A minibinder for a CheX-like protein from Bacillus weihaiensis

The target is a chemotaxis phosphatase CheX-like domain-containing protein from Bacillus weihaiensis. Its site is largely helical, with adjoining loops and a short stretch of strand, and it mixes methionines and phenylalanines with polar and acidic side chains. All structures and binding outcomes described here are computed, not measured.

The target sequence is: MTTTISDNFHILQSGVVHALEQVVPLQQKDVKMNPISSEISIQYGVLVGVTGAMKGKILYKGDLSLFRALGEMMFGMALEGDMLKSFTGELGNMISGGLCTYVSTKDIVIDITAPTIMDGNSSISGFKEAYQLSILFDNQEKLYVAILID

The starting binder, 94 residues long, is: MKKEKPYTVTVEDSKGNSITKELSEDELFNNPPELKLLEKYLPDFTIDFTAKSKNRLKRLKRRGKFLKEVYLAKAKKKGVKAKVKLKFKKKKKK

The predicted pose of the binder on its target:
Amino acid sequence: MTTTISDNFHILQSGVVHALEQVVPLQQKDVKMNPISSEISIQYGVLVGVTGAMKGKILYKGDLSLFRALGEMMFGMALEGDMLKSFTGELGNMISGGLCTYVSTKDIVIDITAPTIMDGNSSISGFKEAYQLSILFDNQEKLYVAILID
Amino acid sequence: MKKEKPYTVTVEDSKGNSITKELSEDELFNNPPELKLLEKYLPDFTIDFTAKSKNRLKRLKRRGKFLKEVYLAKAKKKGVKAKVKLKFKKKKKK
């Protein structure tokens, strides 16, 4: 168990991209990754914790229009209000579950905490290292995935 | 490597008929079999979720709440009065 920070990040990145391909019914048109050196702002999204062989947090954030589109495509009904928040949490569960399966194929065992809905102006700071994936889908919506490494 | 199946899902109708499946992470979250059962079995049933760890159980609680909301909303749209009960247990290791 001599995984470096660089290795852990690449493994988590690959796992998230793979999980998104399996879970999200939209084609990824563009994927960009950038380091984050300052606090992370969020208006809406879901936060999950990662423990076990790797420690950190993953934040899935985007516009409400993205989550509404996904919810309707995946569950066959319009989701609003509290139901949309519940869906956002379940989406976090689904992607993170796929991540768990992905890293297990590399003999890495992690656990995922229950998702926390982030709704309203918030900031996350105090992390040692963070990277953000920016994913553009074929419906022109974007998902941002922040990976925060302890 | 053999996939762990840390989840058990049981769906039971009001007459006591039941189906139980043991599921891995991806089997449960990527292709949720209970949604398909919910579409078939109106109006009343119980879903019993079992998980091997505290974090998995908490994730199931959020999942169960969401699935119940979706099911009841679909039933209401069809004019069907339905009841869903959710039970959550921690599974023994052995």
């Amino acid at each position: 168990m001599t995984t470096t920070i660089s290795d852990n990040f690449h493994i988590l990145q690959s796992g998230v991209v793979h999980a998104l391909e399996q879970v999200v019914p939209l084609q990824q048109k563009d994927v960009k990754m950038n380091p984050i050196s300052s606090e992370i702002s969020i208006q809406y999204g879901v936060l999950v914790g990662v423990t076990g062989a790797m420690k950190g947090k993953i934040l899935y954030k985007g516009d409400l229009s993205l989550f509404r589109a996904l919810g309707e495509m995946m569950f066959g009904m319009a989701l609003e209000g509290d139901m949309l928040k519940s869906f956002t949490g379940e989406l976090g569960n689904m992607i993170s579950g796929g991540l768990c399966t992905y890293v297990s194929t590399k003999d890495i065992v992690i656990d995922i905490t229950a998702p926390t809905i982030m709704d309203g102006n918030s900031s996350i700071s105090g992390f040692k290292e963070a990277y953000q994936l920016s994913i553009l889908f074929d419906n022109q919506e974007k998902l941002y995935v922040a990976i925060l490494i302890d | 490597m053999k996939k762990e199946k840390p989840y058990t899902v049981t769906v039971e109708d009001s007459k006591g008929n039941s189906i139980t499946k043991e599921l891995s992470e991806d089997e449960l979250f990527n292709n949720p079999p209970e949604l398909k059962l919910l579409e078939k079995y109106l109006p009343d049933f119980t879903i019993d979720f079992t998980a091997k760890s505290k974090n998995r159980l908490k994730r199931l609680k959020r999942r169960g709440k969401f699935l119940k909301e979706v099911y009841l909303a679909k039933a209401k749209k069809k004019g069907v009065k339905a009841k869903v009960k959710l039970k959550f247990k921690k599974k023994k290791k052995k």

The binder meets the site mainly through its second helix. There F66 lies against target F75, L79, S86, F87 and E90, while A73 and K74 meet target M77. Earlier in the helix, N55 hydrogen-bonds to target D111, R59 hydrogen-bonds to target N93, and R63 forms a salt bridge with target E90. From the binder's first helix, D26 touches target T101, and F29 rests on target N93 and M94.

The first design carries E69W in the second helix, and the modelled interaction gets stronger. The glutamate only grazes target M83 and S86, whereas the tryptophan lies against both and also against D82. Its broad ring plausibly fills space left open in this pose. Elsewhere, binder R62 gains a hydrogen bond to the backbone of target P115. The substitution is kept.

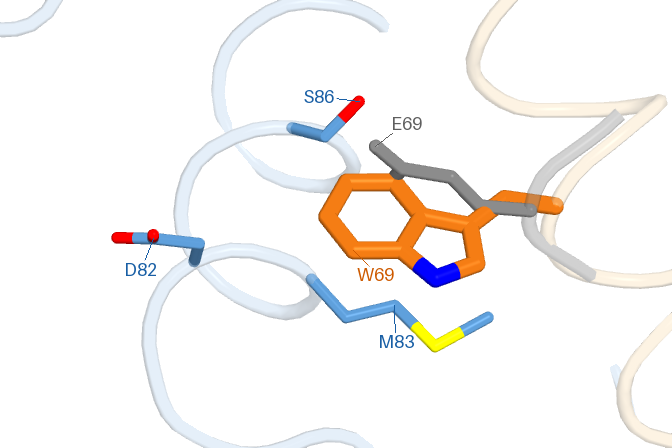
E69W beside target D82, M83 and S86, with the old side chain in gray, the new one in orange and target residues in blue. Each close-up shows one of several predicted models, with close polar atoms joined by dashes; the description keeps to bonds found in a majority of the models.

Adding R63H/K90L brings a predicted gain. At binder position 63, histidine trades the salt bridge with target E90 for a hydrogen bond and stays in contact with it, so a shorter polar side chain can serve this acid. Binder position 90, in a strand, has no lasting contact with the target as either lysine or leucine. The histidine is the more obvious explanation, but neither substitution is tested alone. Both are carried forward.

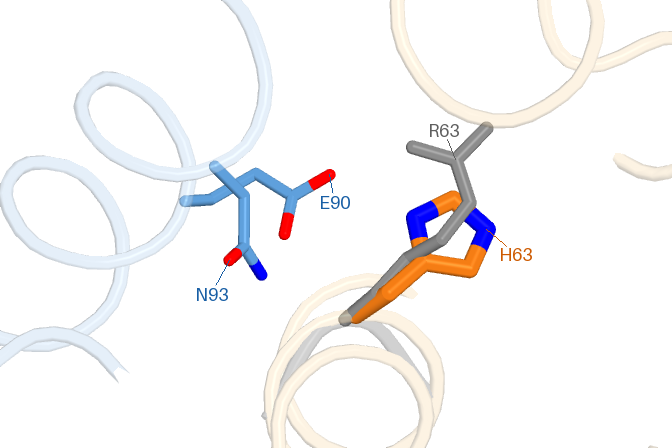
R63H with target E90 and N93.

With W69E, which restores the original glutamate, the predicted effect is negative. Glutamate touches target M83 and hydrogen-bonds to S86, but gives up the ring's contact with D82. Binder R59 also loses hydrogen bonds to target N93, while R62 gains one. In this setting the exchange seems not to repay the lost packing, and W69 stays.

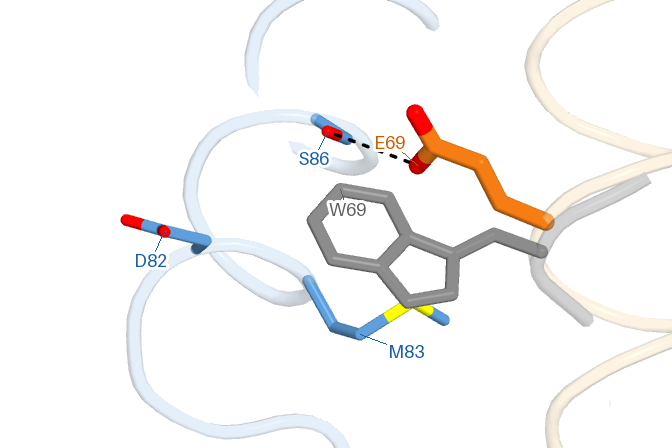
W69E with target D82, M83 and S86.

N55M, in the second helix, makes the modelled interaction much weaker. Asparagine hydrogen-bonds to target D111 and sits against I112 and T113, while methionine hardly reaches D111. Binder R59 and R62 also lose hydrogen bonds. A methionine side chain has no donor to offer a carboxylate, which probably loosens this end of the helix. N55 is retained.

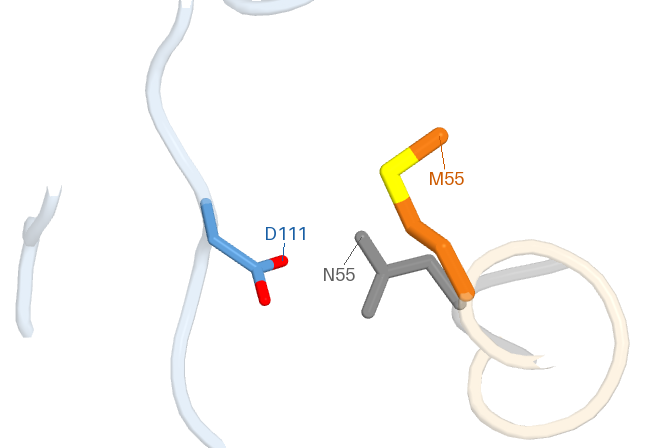
N55M near target D111, with the old binder overlaid on the new pose.

The next design, F66Y, gives a large predicted loss. The phenylalanine sits among target F75, L79, S86, F87 and E90, but with tyrosine the binder cannot be placed reliably, so there are no new contacts to compare. The added hydroxyl may be too bulky or too polar for this mostly hydrophobic patch. The binder keeps F66.

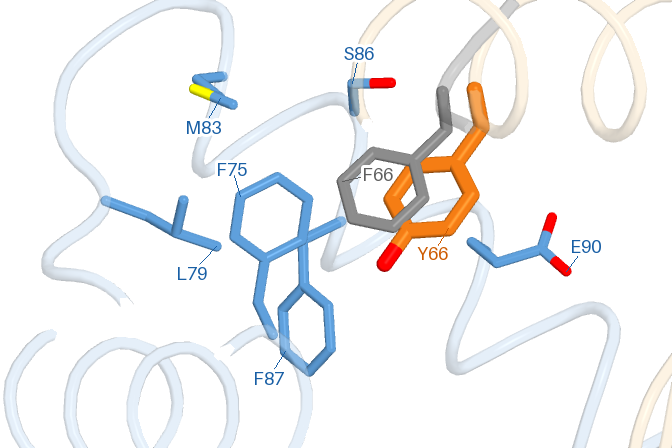
F66Y among target F75, L79, M83, S86, F87 and E90.

For F66L/V70Y, the predicted effect is strongly negative. Again no dependable binding position emerges. Leucine removes the ring at binder position 66, and tyrosine puts a much larger group one turn along, where V70 fits against target F75 and M83. Underfilling one space, crowding the other, or both could be responsible. Neither substitution is kept.

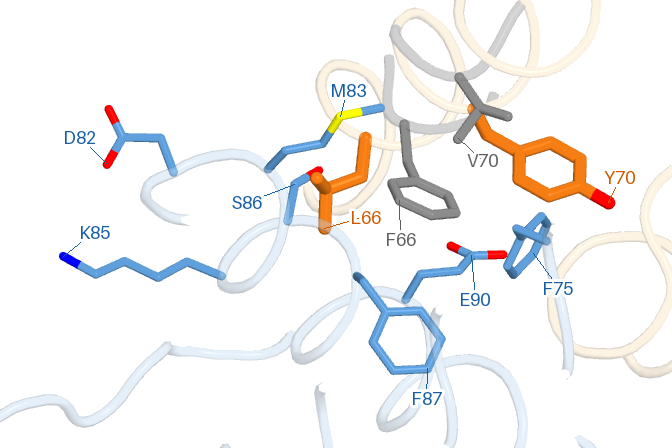
F66L/V70Y overlaid on the earlier design's pose, with target F75, D82, M83, K85, S86, F87 and E90.

D26N, in the first helix, leaves the modelled interaction about the same. By now the aspartate only brushes target T101, and asparagine makes no persistent contact. Removing a charge this loosely engaged appears to matter little, and D26 remains.

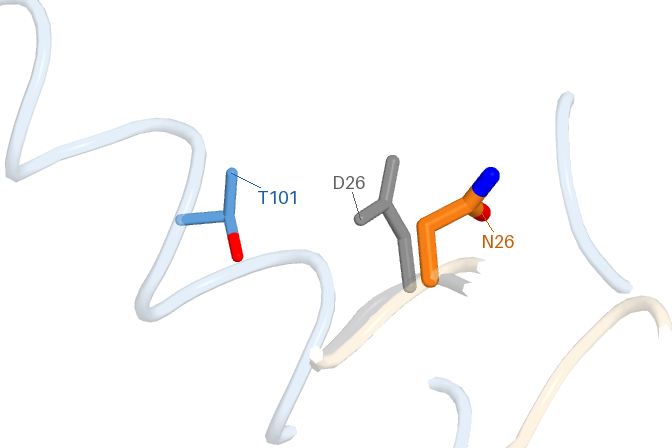
D26N near target T101.

A design with F29N/N31P yields a predicted gain. The pose shifts, and binder position 29 goes from resting on target N93 and M94 to lying against Q22, V23 and M94, with a hydrogen bond to the M94 backbone. Binder position 31, in a loop, makes no steady contact before or after, although proline could stiffen the loop. Binder E25 now hydrogen-bonds to target T101 and D26 to target H18, while R59 loses hydrogen bonds to target N93. The first helix seems better seated, but the credit belongs to the pair, which becomes part of the best design so far.

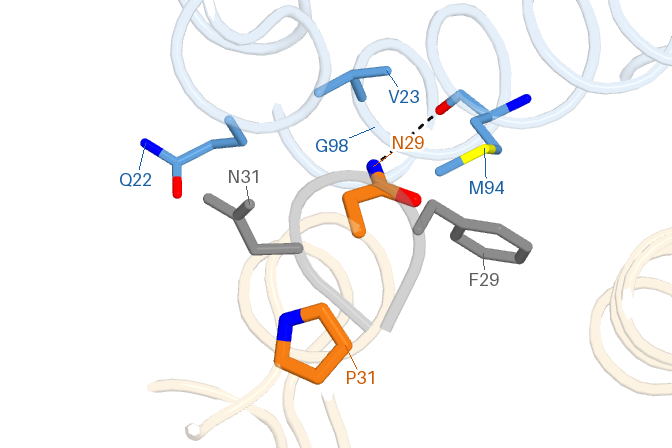
F29N/N31P with target Q22, V23, M94 and G98, and the old binder overlaid on the new pose.

With D26E/A73L, the modelled interaction gets far weaker. Before the change, binder D26 hydrogen-bonds to target H18 and touches Q22, and A73, in the second helix, fits against target M77 and M83. Afterwards the pose is too uncertain to interpret. Both side chains grow, and either might push its helix out of place. The pair is dropped.

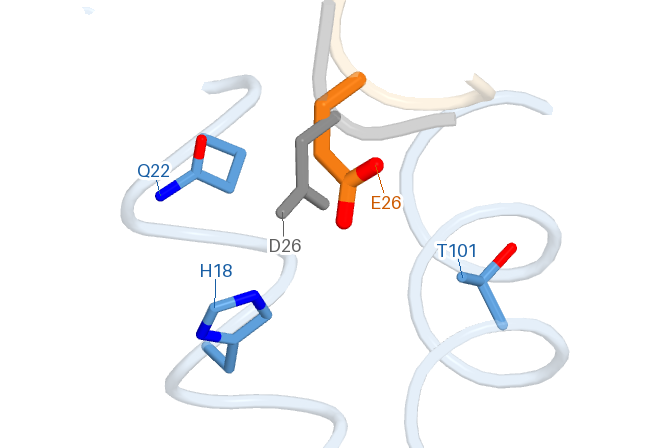
D26E with target H18, Q22 and T101.

W69E is tried again, now on the binder carrying N29 and P31, and the predicted effect is positive. As before, tryptophan's contacts with target D82, M83 and S86 give way to a contact with M83 and a hydrogen bond to S86. These local contacts do not explain the reversal. The shifted pose may change the relative worth of a broad ring and a hydrogen bond, so a substitution deserves retesting after the binder moves. E69 is carried forward.

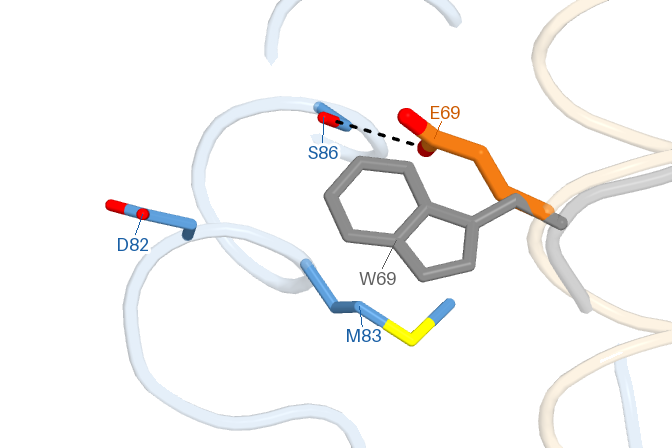
W69E in the binder carrying N29 and P31, with target D82, M83 and S86.

D26S produces no clear predicted change. Serine keeps the contact with target Q22 but loses aspartate's hydrogen bond to H18, which suggests that this bond contributes little. The best design so far keeps D26.

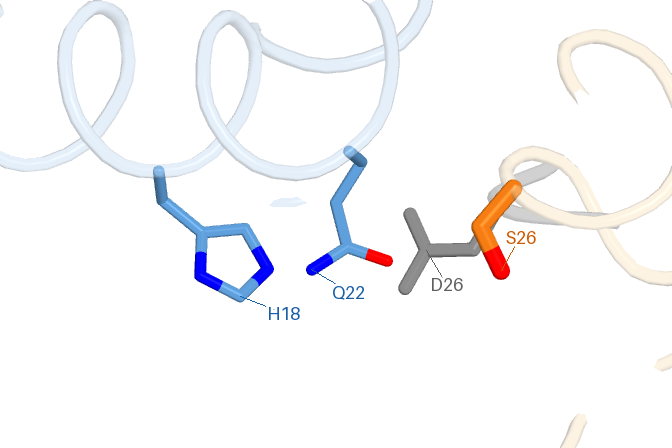
D26S with target H18 and Q22.

A large predicted loss follows R56F/L67I, both in the second helix. Binder R56 just reaches target T101, and phenylalanine finds no stable partner. Leucine and isoleucine at binder position 67 both touch target F75. Binder E25 loses its hydrogen bond to target T101, but the contacts scarcely account for so large an effect. The lost charge or isoleucine's branching near the backbone could contribute. Both substitutions are discarded.

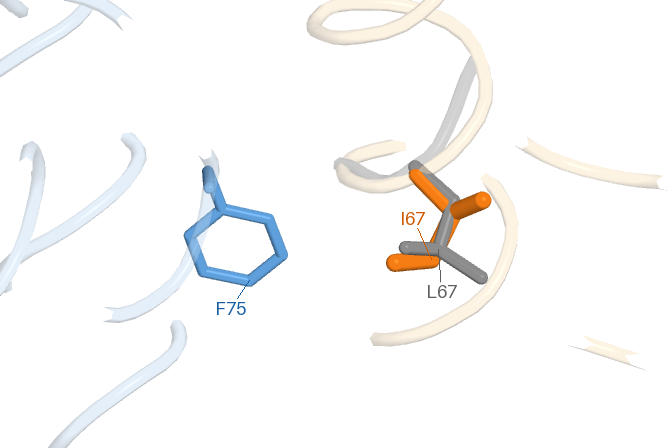
L67I beside target F75.

N29Q weakens the modelled interaction sharply. Glutamine still touches target V23 and M94, but the hydrogen bond to the M94 backbone disappears. The amide is the same and the side chain is just one carbon longer, so the geometry of that bond seems to be what matters. N29 stays.

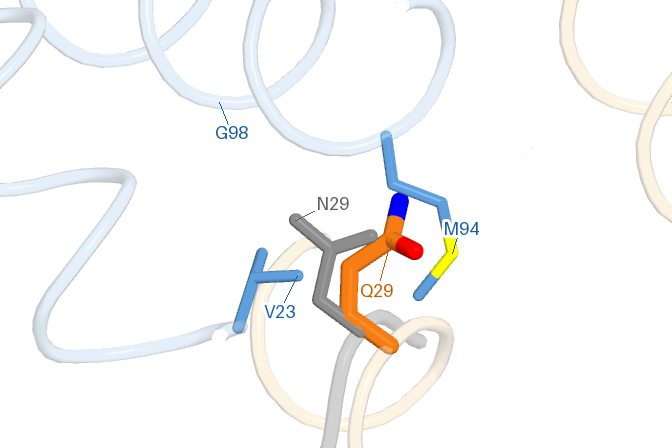
N29Q with target V23, M94 and G98.

The predicted effect of E69V is strongly negative. Valine keeps the contact with target M83 but cannot hydrogen-bond to S86. It offers neither glutamate's polar reach nor tryptophan's breadth, and it is less favorable in a helix, any of which may count against it. E69 is retained.

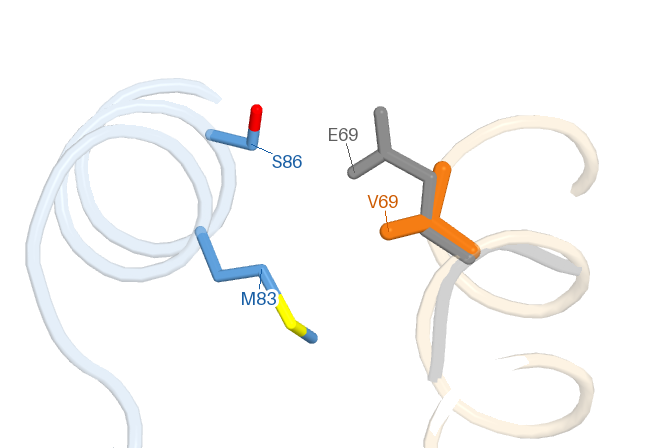
E69V with target M83 and S86.

E25L/A73Y results in a large predicted loss. Binder E25 lies against target G97 and T101 and hydrogen-bonds to T101, while A73 sits close to target M77 and M83. The variant has no trustworthy pose. Leucine cannot make that hydrogen bond and tyrosine may crowd the methionines, but the two effects cannot be separated. Neither substitution is adopted.

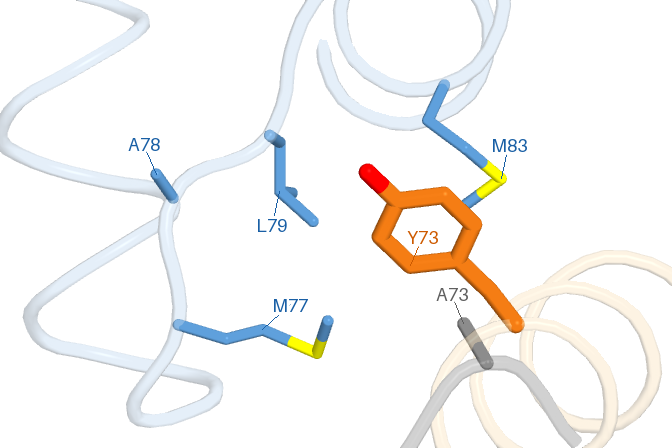
A73Y with target M77, A78, L79 and M83.

The best design overall differs from the start by F29N/N31P/R63H/K90L, with position 69 back at glutamate. Its modelled interaction is far stronger than that of the starting binder, and its interface is predicted with confidence.

Its sequence is: MKKEKPYTVTVEDSKGNSITKELSEDELNNPPPELKLLEKYLPDFTIDFTAKSKNRLKRLKRHGKFLKEVYLAKAKKKGVKAKVKLKFKLKKKK

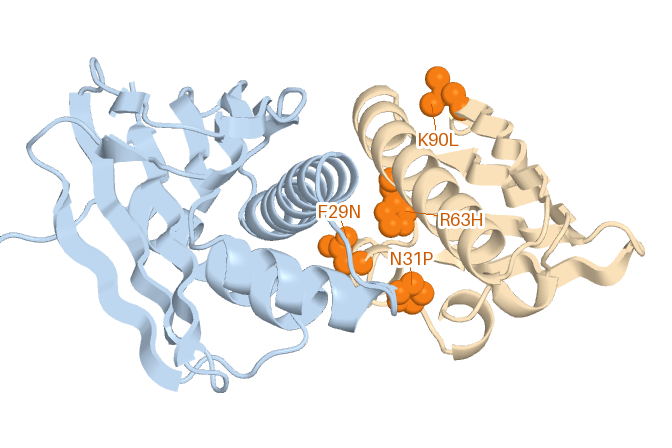
The whole final complex, with the target in pale blue, the binder in pale orange and side chains that differ from the start as orange spheres.

For this target, the predictions favor a helix that places phenylalanine at binder position 66 against target F75 and F87, and tyrosine there is to be avoided. Binder L67, V70, A73 and K74 extend the packing over target F75, M77 and M83. Keeping positions 70 and 73 small looks prudent, although larger residues are tested there only alongside other substitutions.

Around this hydrophobic center, the predictions favor polar side chains of suitable reach: binder N55 for target D111, R59 and R62 around target N93, H63 for target E90 and, in the final pose, E69 for target S86. In the first helix, binder N29 reaches the backbone of target M94 and E25 reaches target T101, while position 26 is more forgiving. The clearest changes to avoid are those that give up a well-placed hydrogen bond, as methionine at binder position 55, valine at 69 and even glutamine at 29 do.